Mutating an antibody Fv against the Bacteroidales UPF0102 protein KIG90_08890

The target is KIG90_08890, a UPF0102 protein from Bacteroidales: MAQHNTLGAAGEQFAYEFLIREGFIVRERNWTMNHLEVDIIAERNGTFHFVEVKTRSQKNGYDPRRAINRQKQNNLINASRAYCRMCRRMDVNVQYDVILLYGSPDHFEMEYMPGYFRMPLRTYR

The starting Fv, numbered sequentially along each chain: VH: EVQLQQSGAELVKPGASVKLSCTASGFTFTFGYMHWVKQRPEQGLEWIGRIYPSNGNTKYDPKFQGKATITADTSSNSAYLQLSSLTSEDTAVYYCSRSELLGPLTYWGQGTLVTVSA VL: DIQMTQSPSSLSASLGGKVTITCKASQDVVARLAWYQHKPGKGPRLLIHYAELGEPGIPSRFSGSGSGRDYSFSISNLEPEDIATYYCLQFNSGPTFGGGTKLEIK

Modelled complex:
Amino acid sequence: MAQHNTLGAAGEQFAYEFLIREGFIVRERNWTMNHLEVDIIAERNGTFHFVEVKTRSQKNGYDPRRAINRQKQNNLINASRAYCRMCRRMDVNVQYDVILLYGSPDHFEMEYMPGYFRMPLRTYR
Amino acid sequence: EVQLQQSGAELVKPGASVKLSCTASGFTFTFGYMHWVKQRPEQGLEWIGRIYPSNGNTKYDPKFQGKATITADTSSNSAYLQLSSLTSEDTAVYYCSRSELLGPLTYWGQGTLVTVSA
Amino acid sequence: DIQMTQSPSSLSASLGGKVTITCKASQDVVARLAWYQHKPGKGPRLLIHYAELGEPGIPSRFSGSGSGRDYSFSISNLEPEDIATYYCLQFNSGPTFGGGTKLEIK
């Protein structure tokens, strides 16, 4: 009974269980469309949450603001637009969340950052 | 909807003890920390301590060691703060709060006023 | 134990203006720094977490910045509802609050 588990897959499972316990409905796991990827798409109170899960060995010295770069933020925005269009749900609120996990599958610690970034639309000045 | 409902105001005598309660709803009570915070009149906020309800593990600010005891009851989704050997310095509003594991204090109760008066 | 030094202890500003409050930690808190608004009779309200991230639903006129031991919080376009006391909190270890800043609007 061998599984090809990674620390990342175990972390994503932990994050999924956390979201369920917090009253989310999980719509998708590991959703992909062309080059777009989202770890977890969840819904609560009329809002679609596009959730990125990152797993690390330890918390010490890690600045959580570096969890996802601008390219990944843009990819999440594009993914949310594509997903909502596909589901014919272009009028729902969209939120982008990050979950950081530290340690190993037997003992994860977690930081949840709802609304990790707001729409990165600065006017192009 | 996350709610933390605290017990009502207390008027107590010096030397006595008091036990405050905080009942949680809208989240999984055992999957995060419950905290207690003190605010004296015209003073700032002071963190007292926290408990992880599923295993009862606590941590306290050294200033409150021996003064405060935090407990939890998972069957009633409630956290408790017991204050012993009350003095006028214990007159304050006491808040309960909730954090998700390593996160900040996100959800807060309305506060409970404790007045210590002879 | 991490100590937080918040300044100023009070300040006064005009509607539509901008204020800045600072917190200095005794040790590096690696962006695990939150800012709270507190009004009498209510529990504190989380505005900024992880130094610069706004809580969902919080107006963008509230902002934060900083790294290491040194953190700042600003309110732009001040409104009457912003009259409150503001606190920083480090949560890198056992949480510690700053001393607070009372904001008045004249």

Every structure and binding outcome here comes from a prediction, not a measurement.

The first design, heavy L102R + light F91L, is predicted to be very harmful relative to the starting Fv, our initial baseline. Heavy L102, in CDR-H3, lies against target Y102, E109, M110 and E111 and forms a backbone hydrogen bond with M110. Arginine trades this for a salt bridge to target E109 and brings its positive charge near target K59, probably a poor exchange. Light F91, in CDR-L3, has little contact to lose, but may share the blame.

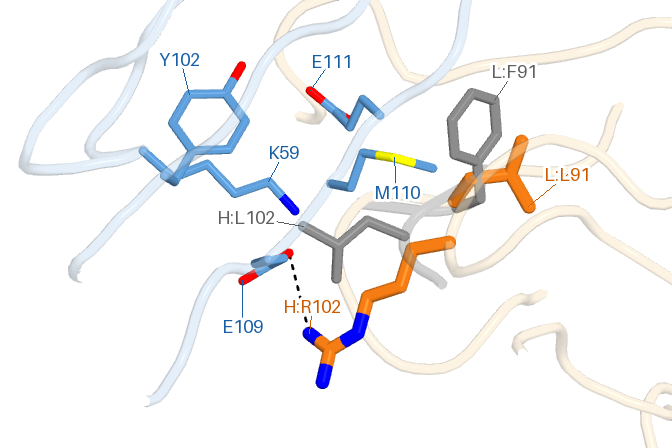
Heavy L102R + light F91L, with old side chains gray, new ones orange, and target K59, Y102 and E109 to E111 blue. In every panel, a dashed line is a polar contact in that particular model; the text counts only contacts that most of the models share.

Light R32Y + P56L + N92Y gives a large predicted loss. In CDR-L1, tyrosine keeps R32's hydrogen bond to target Y102 but loses its salt bridge to E111 and its bond to the Y62 backbone. In CDR-L2, leucine only grazes target Q95 and P114, where proline rests. Added packing on target K59 by Y92 in CDR-L3 apparently cannot compensate.

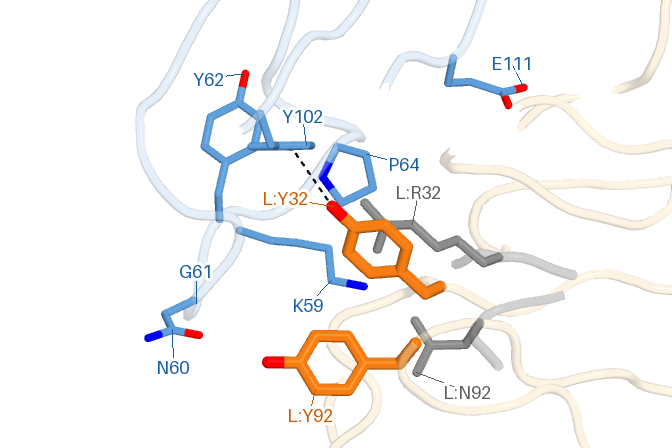
Light R32Y + N92Y near target K59, Y62, P64, Y102 and E111.

With light H49F + Y50R, predicted affinity is much lower. Framework H49 and CDR-L2 Y50 together cover target P64, E111, M113 and P114, and Y50 hydrogen-bonds to E111. The mutant cannot be placed reliably, so it is only an inference that arginine suits this largely nonpolar patch poorly.

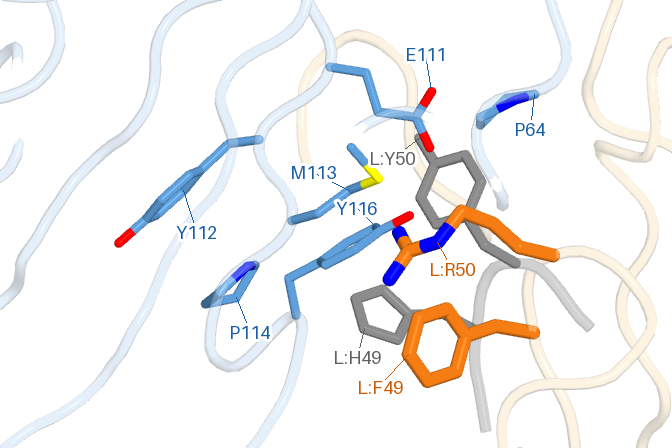
Light H49F + Y50R with target P64, E111, M113 and P114.

Light V30L + E52D is expected to hurt badly. In CDR-L1, leucine keeps valine's contact with target G61 but not D63. In CDR-L2, the shorter aspartate retains the salt bridge to target R65 without packing against it. Light framework hydrogen bonds to target R65 and R118 also disappear, suggesting a looser fit.

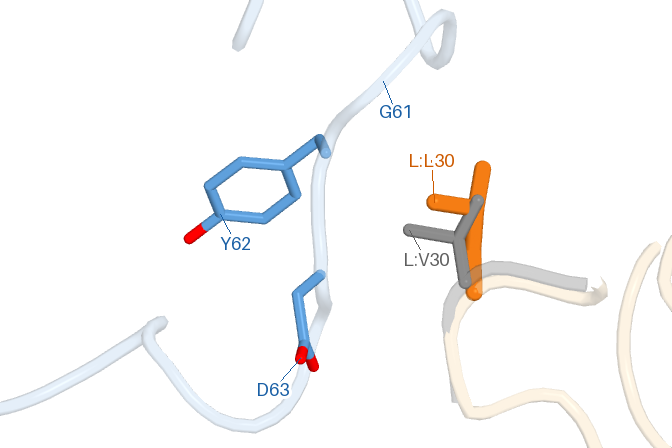
Light V30L beside target G61, Y62 and D63.

Heavy L102V + light V30Q is predicted to destabilize the complex severely. No trustworthy pose emerges to show new contacts. Valine may be too short to span the target strands as leucine does, although glutamine beside target G61 and D63 could also be responsible.

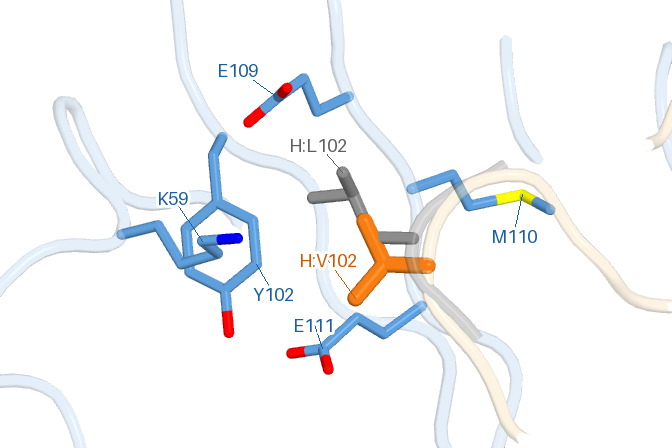
Heavy L102V with target K59, Y102 and E109 to E111.

For light V30F + P56I, predicted affinity is lower. Phenylalanine touches target G61 and Y62 instead of G61 and D63, while isoleucine loses proline's seat on target Q95 and P114. The light I58 backbone also lets go of target R118, so the rigid proline may help position this stretch.

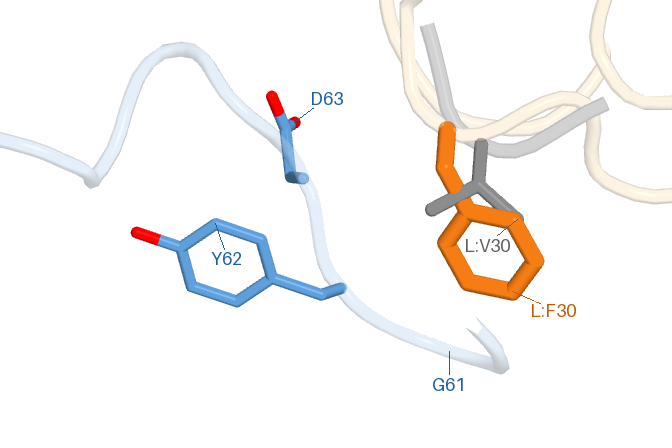
Light V30F next to target G61, Y62 and D63.

Heavy T28A + G32N is a predicted gain. Both sit in CDR-H1. Alanine gives up threonine's hydrogen bond to the target R21 backbone but still leans on that residue. Asparagine hydrogen-bonds to target E22, where glycine makes no lasting contact. That bond plausibly outweighs the losses, which include heavy F31's packing on target F14 and F18, though neither mutation is tested alone. This design becomes the baseline.

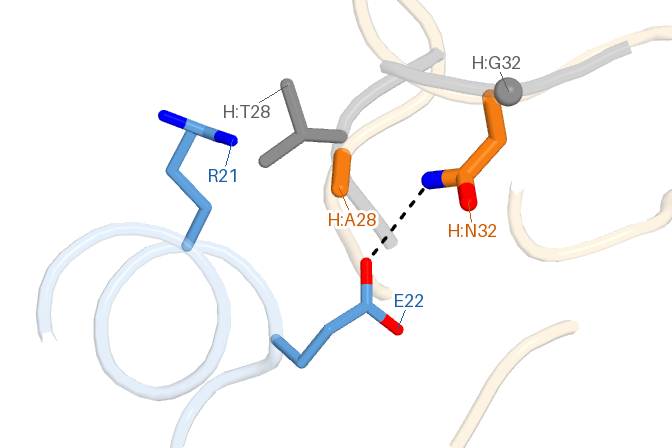
Heavy T28A + G32N with target R21 and E22.

Heavy R98K + light A31W + light R32V is expected to hurt greatly. In the baseline, heavy R98 in CDR-H3 forms a salt bridge with target E22, light R32 forms one with target E111, and light A31 sits against target R65. The mutant's placement is uncertain, but valine cannot reproduce R32's polar bonds, and tryptophan may crowd the target loop.

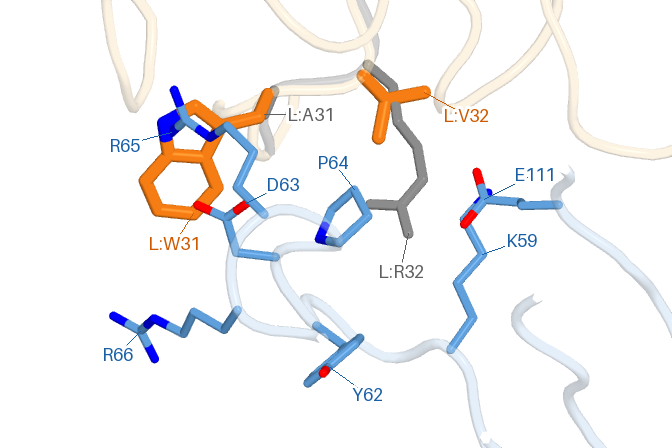
Light A31W + R32V laid onto the baseline pose, near target K59, Y62, P64, R65 and E111.

Heavy L101I + light L53A brings a steep predicted loss. Heavy L101 in CDR-H3 contacts target M110, and light L53 in CDR-L2 contacts target M113 and Y116; their replacements hardly reach the target. The backbone bond from heavy L102 to target M110 also goes, perhaps because the beta-branched isoleucine shifts its neighbor.

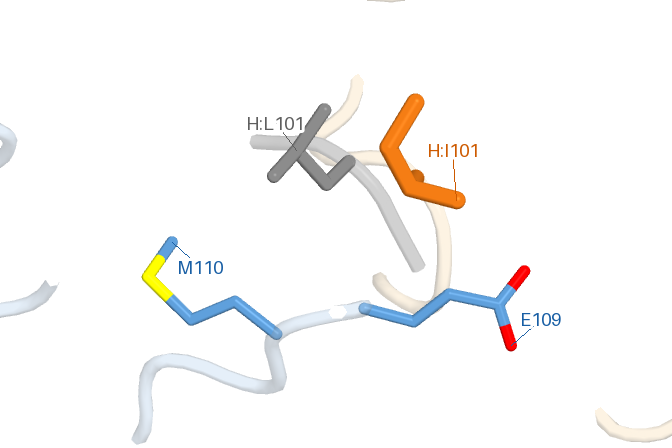
Heavy L101I beside target E109 and M110.

Heavy E100H + light V30S is predicted to be harmless, with no clear gain. In CDR-H3, histidine removes a negative charge near target E22 and extends packing from F18 to E22 and M110. Serine, however, only skims the target G61 and D63 that valine rests on. The effects may cancel, and the baseline stays.

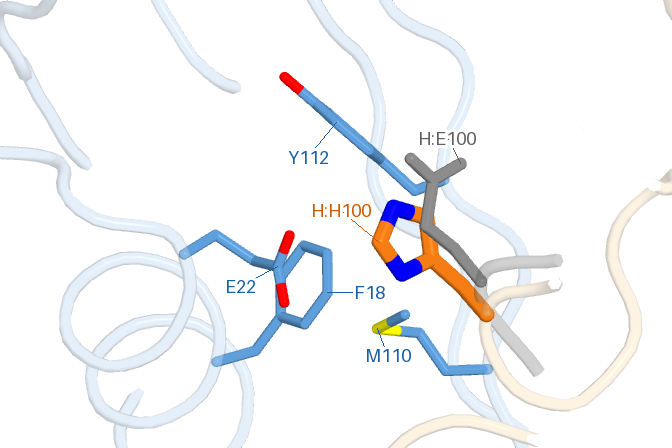
Heavy E100H among target F18, E22, M110 and Y112.

Light A31P + L53V is predicted to be strongly harmful. Proline adds target D63 to alanine's contact with R65, while valine keeps target Y116 but loses M113. These modest shifts do not explain so large an effect; proline may distort CDR-L1.

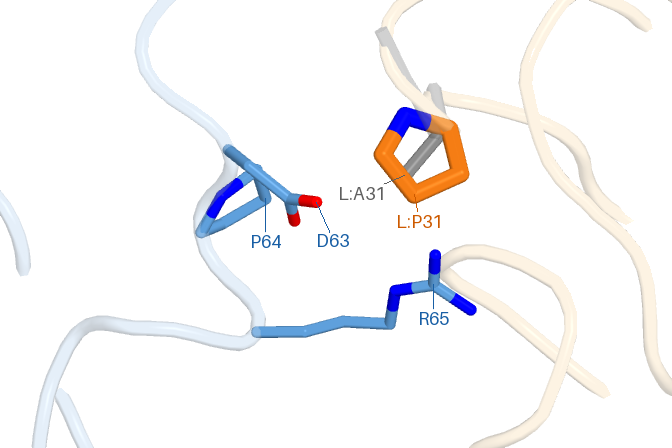
Light A31P against target D63, P64 and R65.

Heavy E100H + light G54L is predicted to stabilize the complex. Histidine again removes the like charge near target E22, and here touches F18, E22, M110 and Y112. In CDR-L2, where glycine merely brushes target G115, leucine lies against R118. New hydrogen bonds join the light E55 backbone to target R118 and light H49 to the target P114 backbone. Comparison with the earlier E100H design suggests that G54L contributes, though that design also lacks light V30. Both mutations join the baseline.

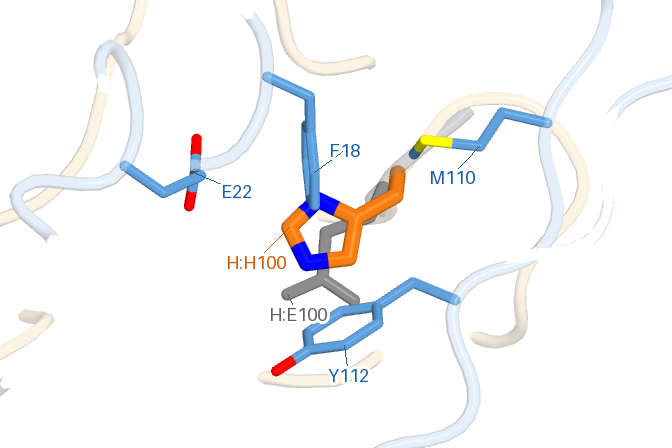
Heavy E100H with target F18, E22, M110 and Y112.

Heavy F31Y + H100F leaves predicted affinity about the same. Either ring at heavy 31, in CDR-H1, rests on target R21. Phenylalanine keeps histidine's contacts except target M110, and the adjacent heavy leucines lose some packing. Heavy 100 seems to tolerate another uncharged ring, but neither mutation is kept.

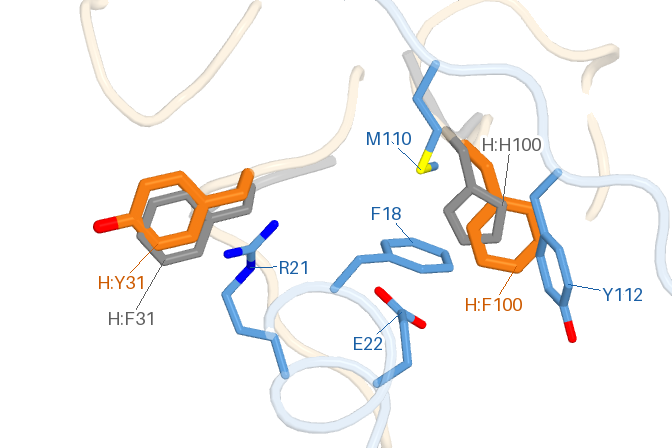
Heavy F31Y + H100F near target F18, R21, E22, M110 and Y112.

Heavy L101G + light V30D + light L53I is expected to help. Aspartate loses valine's contact with target D63 but hydrogen-bonds to the G61 backbone, which valine's side chain cannot do. Glycine sheds most of leucine's packing on target F14, E109 and M110, and isoleucine holds Y116 but not M113, so those leucine contacts appear dispensable. Elsewhere, target E22 gains a bond to the heavy A28 backbone and loses its salt bridge to heavy R98. The new hydrogen bonds or a more flexible CDR-H3 could explain the result. All three mutations enter the baseline.

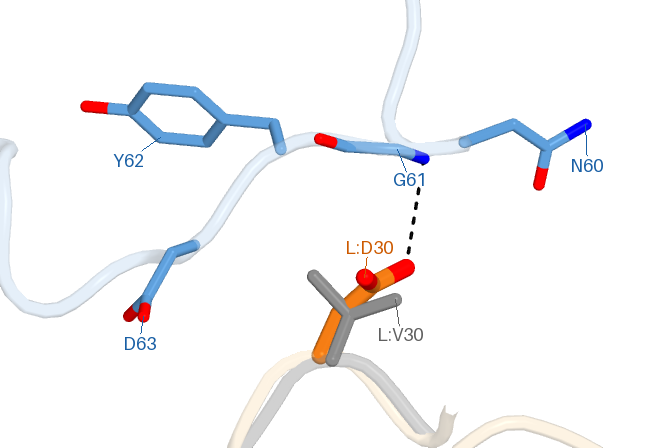
Light V30D beside target N60, G61, Y62 and D63.

With heavy F27L + heavy F31L + light Y50S, predicted affinity is far lower. In CDR-H1, L27 gains packing on target E22 and L31 keeps R21, although the heavy A28 bond to E22 goes. Serine loses tyrosine's hydrogen bond to target E111 and most of its contact with P64 and M113, which seems the likeliest cause. The baseline stands.

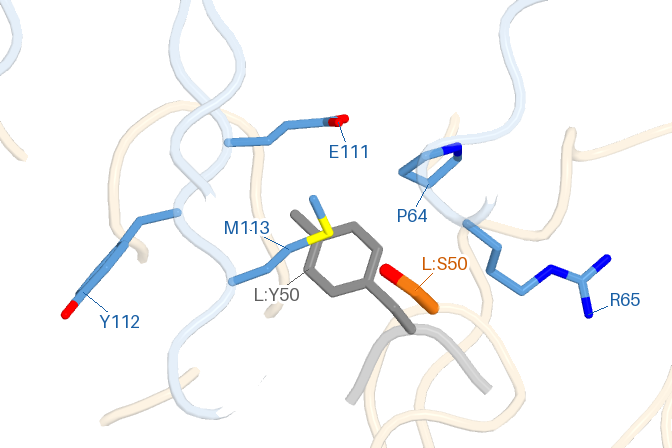
Light Y50S with target P64, R65, E111, Y112 and M113.

The best design overall carries heavy T28A + G32N + E100H + L101G and light V30D + L53I + G54L. Its interface is modelled with confidence, and its predicted affinity is much higher than the starting Fv's.

Its sequence: VH: EVQLQQSGAELVKPGASVKLSCTASGFAFTFNYMHWVKQRPEQGLEWIGRIYPSNGNTKYDPKFQGKATITADTSSNSAYLQLSSLTSEDTAVYYCSRSHGLGPLTYWGQGTLVTVSA VL: DIQMTQSPSSLSASLGGKVTITCKASQDVDARLAWYQHKPGKGPRLLIHYAEILEPGIPSRFSGSGSGRDYSFSISNLEPEDIATYYCLQFNSGPTFGGGTKLEIK

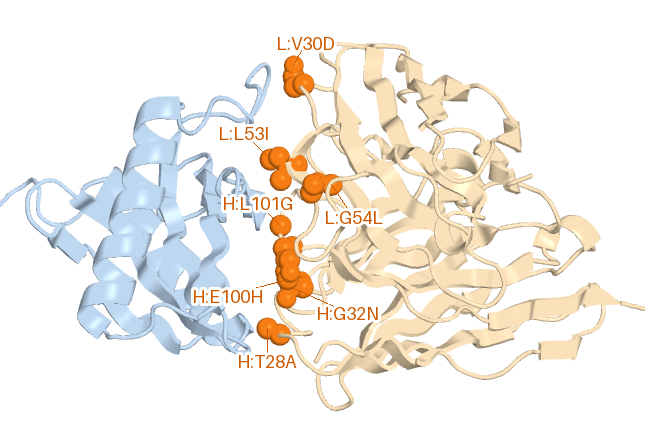
The final complex, with the target pale blue, the binder pale orange and the mutated side chains as orange spheres.

Against this target, the predictions favor preserving the residues around target E111: a positive arginine at light 32, a tyrosine that both packs and hydrogen-bonds at light 50, and a leucine at heavy 102 whose backbone pairs with target M110. They also favor keeping light H49 and P56 against target P114, and light A31 and E52 against target R65.

Around this core, they favor an amide at heavy 32 and an uncharged ring at heavy 100 facing target E22, with alanine at heavy 28 and glycine at heavy 101. On the light chain, they favor aspartate at 30 for the target G61 backbone, and sizeable aliphatic side chains at 53 and 54 for target Y116 and R118.

They disfavor charging or shortening heavy 102, replacing light R32, Y50 or P56, enlarging light 30 or 31, and shrinking light 52 or 53. Because every design changes several residues together, each single-position preference remains an inference.